# Minibinder variants against D-ribose pyranase

The site on D-ribose pyranase posed a problem of mixed chemistry. Aliphatic side chains lay among charged and polar ones across several helices and loops, so a binder had to cover nonpolar surface while leaving polar groups with water or a partner.

Target sequence: MKKAGILHPEMSHLVASLGHTDYVVLGDKGYPVPDHTKRIDLGITEDLPTVLQVLKVIETEFTIDRMIVTEEMLDISPERYKVLQQSYPNILFEKVTHQEFKELTNHSKGIIKTGDTCPYANMIIVSG

The starting design was a two-helix minibinder of 63 residues: GFNLSPEEYMELMRELFEGMDRGTTEIVQILRREGNLDAAQALHAEQERQREAYAAFMARLAQ

Modelled complex:
Amino acid sequence: MKKAGILHPEMSHLVASLGHTDYVVLGDKGYPVPDHTKRIDLGITEDLPTVLQVLKVIETEFTIDRMIVTEEMLDISPERYKVLQQSYPNILFEKVTHQEFKELTNHSKGIIKTGDTCPYANMIIVSG
Amino acid sequence: GFNLSPEEYMELMRELFEGMDRGTTEIVQILRREGNLDAAQALHAEQERQREAYAAFMARLAQ
Repeated sequence: MKKAGILHPEMSHLVASLGHTDYVVLGDKGYPVPDHTKRIDLGITEDLPTVLQVLKVIETEFTIDRMIVTEEMLDISPERYKVLQQSYPNILFEKVTHQEFKELTNHSKGIIKTGDTCPYANMIIVSG
Repeated sequence: GFNLSPEEYMELMRELFEGMDRGTTEIVQILRREGNLDAAQALHAEQERQREAYAAFMARLAQ
């Protein structure tokens, strides 16, 4: 980028604010966002963007320590989980319940809300 | 959420969409080189629908 920092407004700010163990949430279309949680709404229409599309764009912006998904994703949307594992074969995947996932959101640095319609497509990206 | 001006939000959305669109173009090119032409055509058609949705969305934001 020829004008450093200016071309990466809130995404760069969010990523730059992540210290070791800080995390952000990538939320699917239906994911409820608590009132006190910082949010960036990126949904244009259904499945634009998906969680995977957003992840692909941001993966170059910081070091990923691990990813957190829900047990419900594995049960209801196993093909999404397989794609994630194949795309990130060297990343540790932690599994939590959907309820535990929602509790983690309260301490995240923010949530990026998407248009993803895949059931239980939410994930947490933990900074290294 | 975040305290984004309308201009900052539009720039964020532009950066995000352009990155996604480049990624899709790369996948279409890979599929074509591998001879998977039906999949490449389907993905490119979806890419065009997404471009139209994005353009309409951004025009609405600009008011």

All structures and binding outcomes described here were computed, and none was measured. Each variant was made from the best design so far and compared with it.

## Along the binder's two helices

F57V shrank an aromatic residue in the binder's second helix. The starting design had no reliable pose on the target, so its contacts were unknown. The mutation was a predicted loss for binding and was dropped. The variant's pose was also uncertain, leaving the loss unexplained.

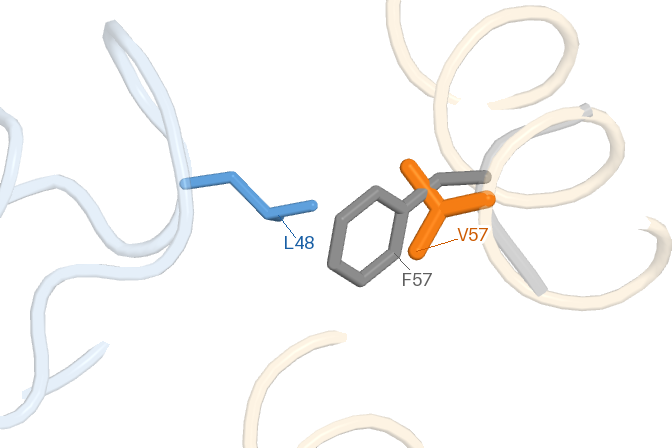
Binder mutation F57V near target L48, with the old binder laid onto the new pose, the old side chain gray, the new one orange and target residues blue. These views use one predicted model apiece and draw its polar contacts as dashes; the text goes by what most predictions agree on, which may be fewer bonds.

E11L+A53M put a nonpolar side chain on each binder helix, at positions with no known partners. With both in place, the target was predicted to be engaged less well than by the starting design. No dependable pose emerged, and neither mutation could be singled out.

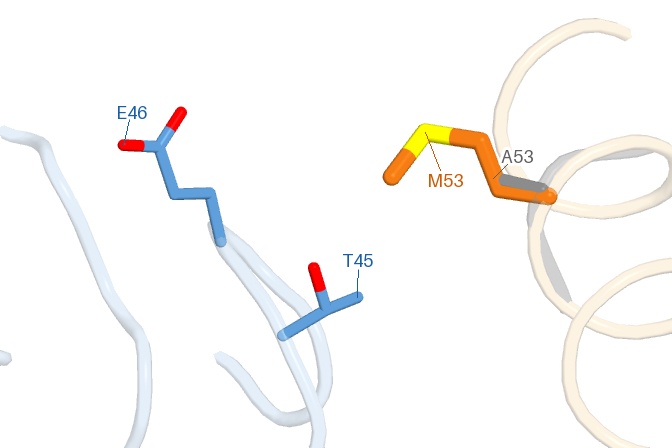
Binder mutation A53M near target T45 and E46, with the old binder laid onto the new pose.

E8V removed a charge early in the binder's first helix, again with no contacts to go on. This variant underperformed the starting design in modelled binding. Its placement stayed unresolved, so the interface offered no explanation.

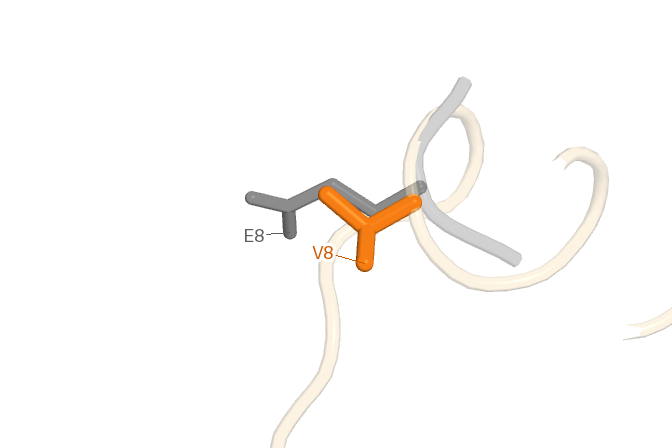
Binder mutation E8V, with the old binder laid onto the new pose and no target residue close enough to draw.

M13E exchanged a first-helix methionine, whose partners were undefined, for an acid. The binder bearing it was predicted to underperform the starting design and still could not be placed reliably. The position may have needed nonpolar character.

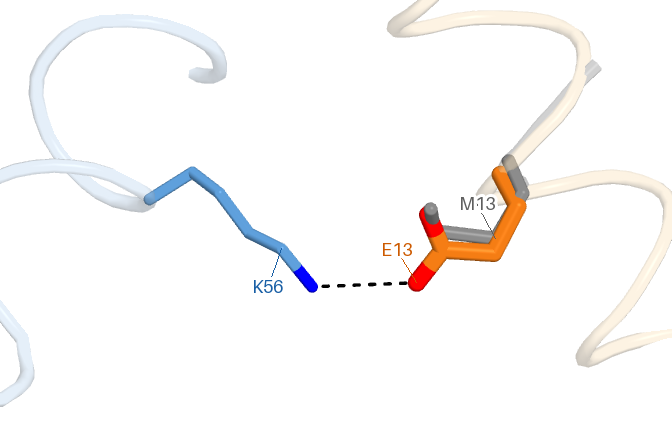
Binder mutation M13E near target K56, with the old binder laid onto the new pose.

## The binder's connecting loop and helical faces

N36E+Y54F added an acid to the binder's connecting loop and removed a hydroxyl from its second helix. Neither old residue had assignable contacts. The pair was a large predicted gain for binding and was carried forward. In a now well-defined pose, binder E36 formed a salt bridge with target K82, and binder F54 rested against target I44. Charge pairing and nonpolar packing at separate points may have fixed the orientation, though the contributions were not separated.

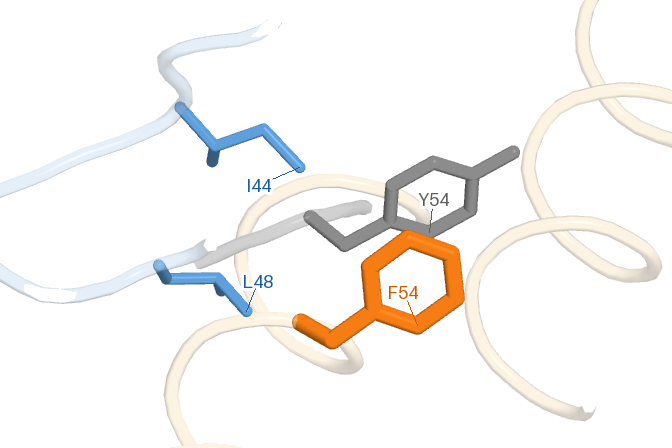
Binder mutation Y54F with target I44 and L48.

F17L+M20N changed two first-helix residues. Binder F17 had lain against target L48, and binder M20 against target P49, Q53 and V57. With these mutations, computed engagement was far worse than for the best design so far. The pose became uncertain, plausibly because a smaller hydrophobe and a short amide together covered this largely nonpolar patch poorly.

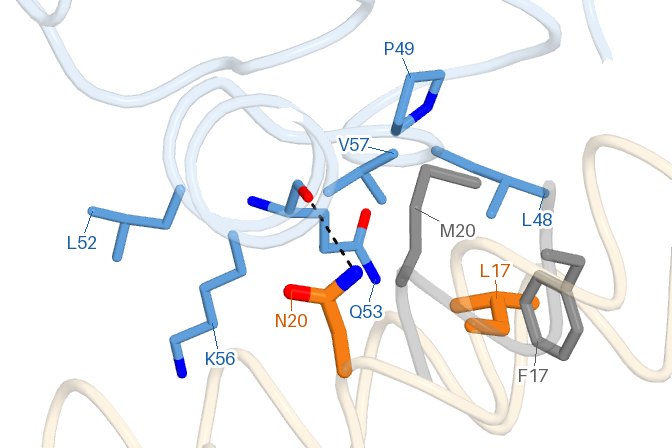
Binder mutations F17L+M20N with target L48, P49, L52, Q53, K56 and V57.

## Facing the target helix from E79 to S87

A39L enlarged a residue in the binder's second helix that had made no consistent target contact. This variant outperformed the best design so far in predicted binding, and the mutation was kept. Binder L39 reached target E79 and K82, probably using the nonpolar stems of those charged side chains. Binder F54 also gained contact with target L48, while binder I30 lost target S87.

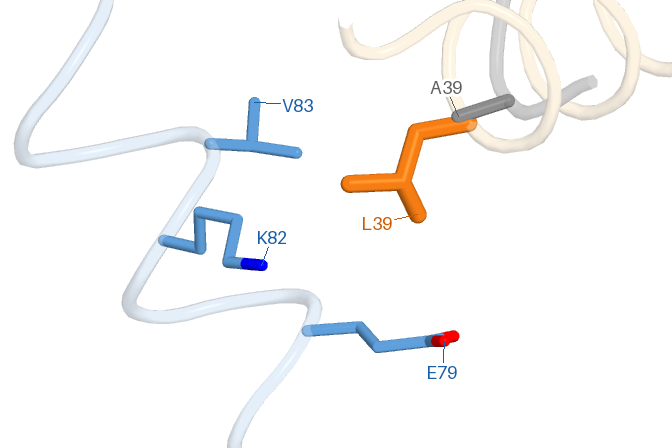
Binder mutation A39L with target E79, K82 and V83.

E34T shortened and neutralized a first-helix residue that had touched target Q86. The binder bearing it performed about like the best design so far in the predictions and was not retained. Binder T34 kept the contact and added a hydrogen bond to Q86, and binder I30 regained target S87. The new bond may have done little more than replace one to water.

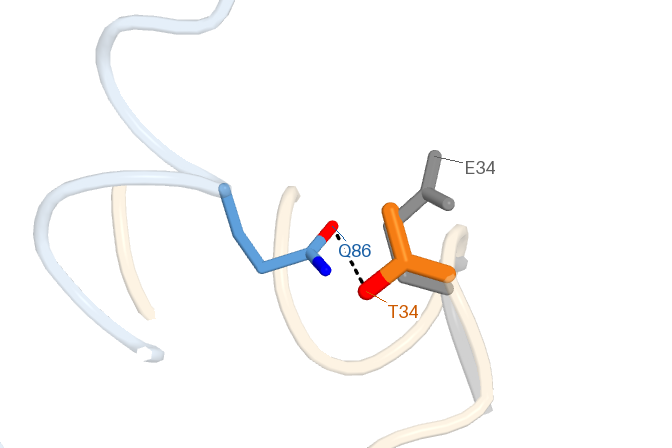
Binder mutation E34T with target Q86.

L39H replaced the binder leucine lying along target E79 and K82. It was a large predicted loss for binding. Histidine found no steady partner and the pose shifted, separating binder F2, L12 and E15 from target P9, H8 and L7, respectively. Alanine had also lacked contacts here, so the polar ring probably did harm beyond removing leucine's packing.

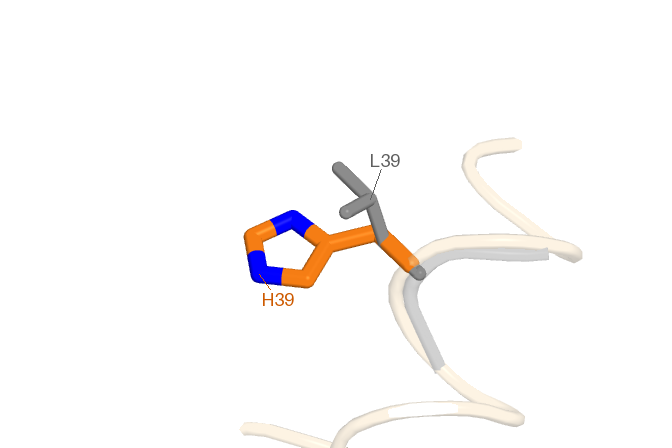
Binder mutation L39H, with the old binder laid onto the new pose and no target residue close enough to draw.

## Facing the target from P49 to V57

M20V shortened the binder side chain that spanned target P49, Q53 and V57. With valine in place, modelled engagement was worse than for the best design so far. Of those partners, only Q53 remained. Binder L16 lost target V57 and binder F54 lost target L48, although binder I30 gained target S87. Methionine's reach seemed to matter, consistent with the earlier variant containing M20N.

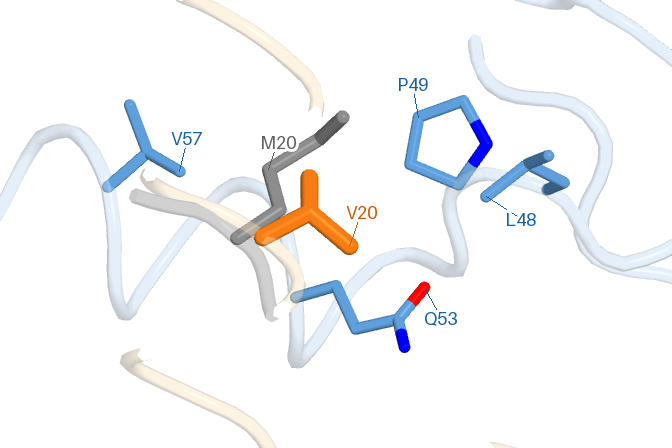
Binder mutation M20V with target L48, P49, Q53 and V57.

G23Q added a polar side chain where the binder's first helix only grazed target K56. The variant fell far below the best design so far in predicted binding. It had no trustworthy pose, suggesting little room for a side chain between binder and target.

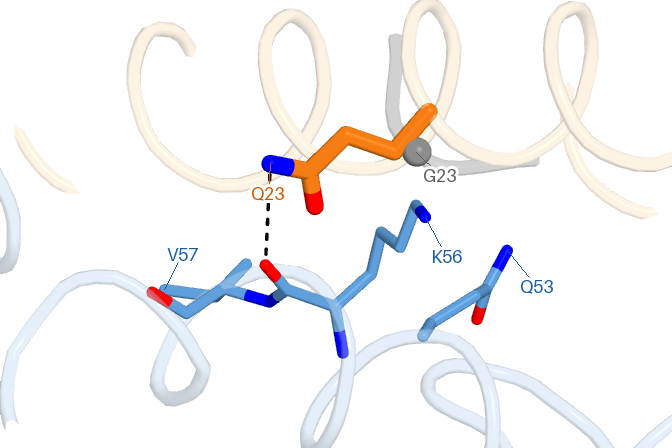
Binder mutation G23Q with target Q53, K56 and V57.

G23W put a large aromatic ring at the same glycine beside target K56. The binder bearing it was predicted to underperform the best design so far by a wide margin, and its placement was unresolved. That both an amide and an aromatic fared badly pointed to size more than polarity.

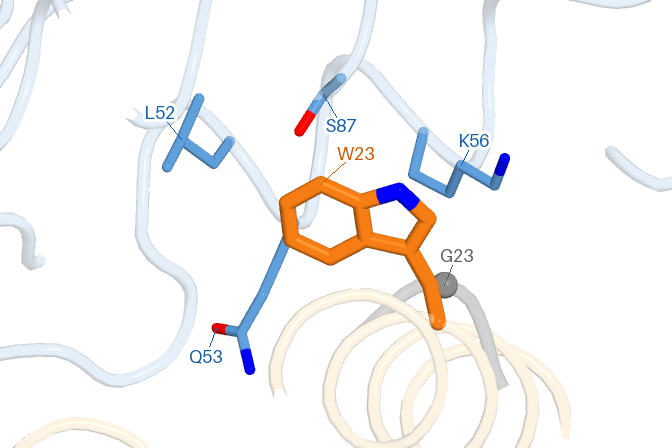
Binder mutation G23W with target L52, Q53, K56 and S87.

I27Q+F57D made two nonpolar binder residues polar. I27, on the first helix, had leaned on target K56, and F57, on the second, on target I44. The pair was a large computed loss for binding. No clear pose survived, perhaps because amide and carboxylate groups are costly to bury, but either mutation could have been responsible.

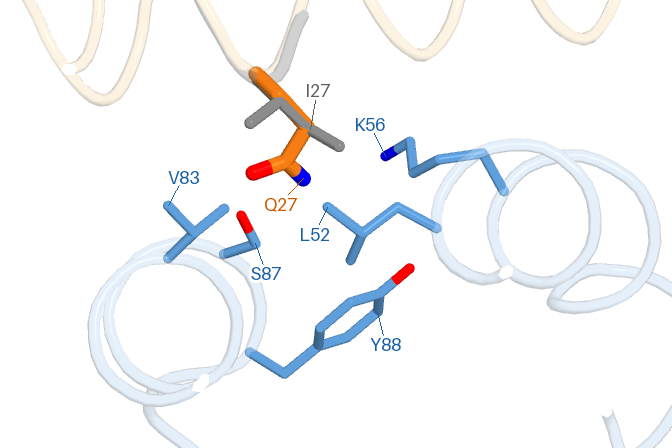
Binder mutation I27Q with target L52, K56, V83, S87 and Y88, the variant laid onto the earlier design's pose.

## Across the site, from target L7 to Q86

L12V+E34N trimmed residues toward opposite ends of the binder's first helix. L12 had covered target L7, H8 and P9, and E34 had touched target Q86. With both mutations, the target was predicted to be engaged better than by the best design so far, and both were kept.

Binder V12 held the same partners, while binder N34 added a hydrogen bond to target Q86. Binder E36 now also touched and hydrogen-bonded to Q86, and binder L4 met target P9, though binder T24 lost its hydrogen bond to target Q53. Shorter side chains may have let both ends settle closer. Neither mutation was isolated, and E34T had bonded to Q86 without a predicted benefit.

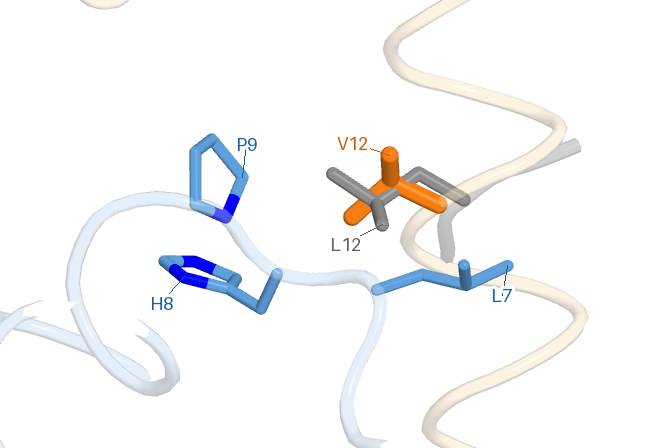
Binder mutation L12V with target L7, H8 and P9.

I27F+E46W put an aromatic on each binder helix. I27 had contacted target K56, and E46 had sat near the like charge of target D47. The variant fell far short of the best design so far in modelled binding and could not be placed with confidence. Crowding by either ring may have outweighed any relief of repulsion.

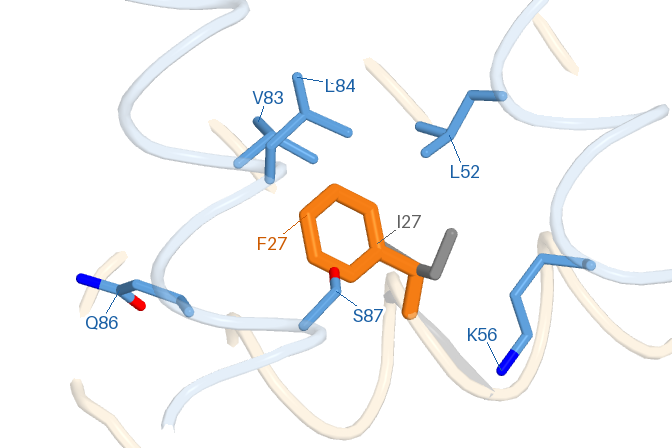
Binder mutation I27F with target L52, K56, V83, L84, Q86 and S87, the variant laid onto the earlier design's pose.

E15R+E52A reversed the charge of binder E15, which lay against target L7, and removed a second-helix acid with no lasting target contact. The binder bearing them was predicted to perform about like the best design so far, and they were not kept. Binder R15 still touched L7, and A52 had no steady partner. Position 15 probably offered an aliphatic stem that either residue could supply.

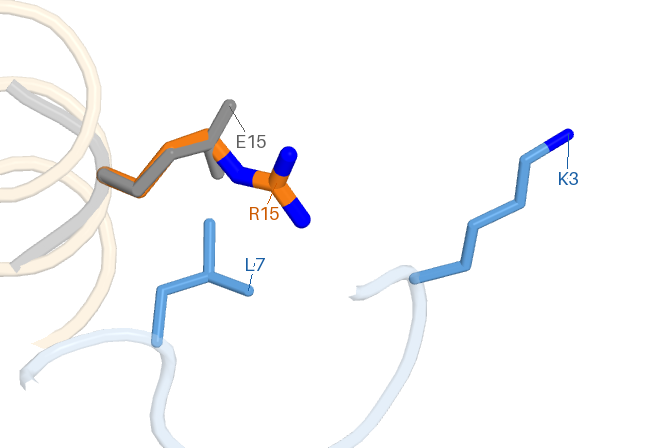
Binder mutation E15R with target K3 and L7.

## The whole interface

The best design overall carried L12V+E34N+N36E+A39L+Y54F. It had a confidently modelled interface and was predicted to bind far better than the start.

Its sequence: GFNLSPEEYMEVMRELFEGMDRGTTEIVQILRRNGELDLAQALHAEQERQREAFAAFMARLAQ

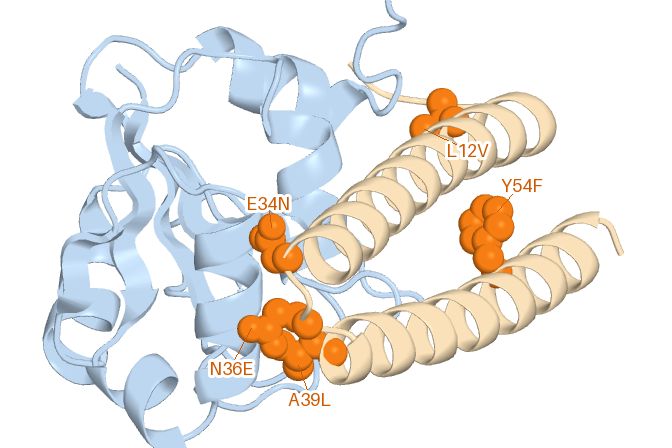
The final complex, with the target pale blue, the binder pale orange and side chains that differ from the start as orange spheres.

The predictions favored a nonpolar center, with binder M13, F17, F54 and F57 over target I44 and L48, and binder L16 and a long M20 reaching target V57. Beside target K56, they favored glycine at binder position 23 and isoleucine at 27. Along target E79 to Q86, the preferred binder offered leucine at 39, an acid at 36 and a short hydrogen-bonding residue at 34. Near target L7 to P9, valine served at binder position 12, and either charge appeared acceptable at 15.

The predictions argued against bulk at binder position 23, shortening at 20 and histidine at 39, each tested alone. Less firmly, they discouraged an acid at 13, a smaller residue at 57, and polar or aromatic replacements at 27. Preferences at 12, 17, 27, 36 and 54, and for asparagine at 34, rested on paired mutations only.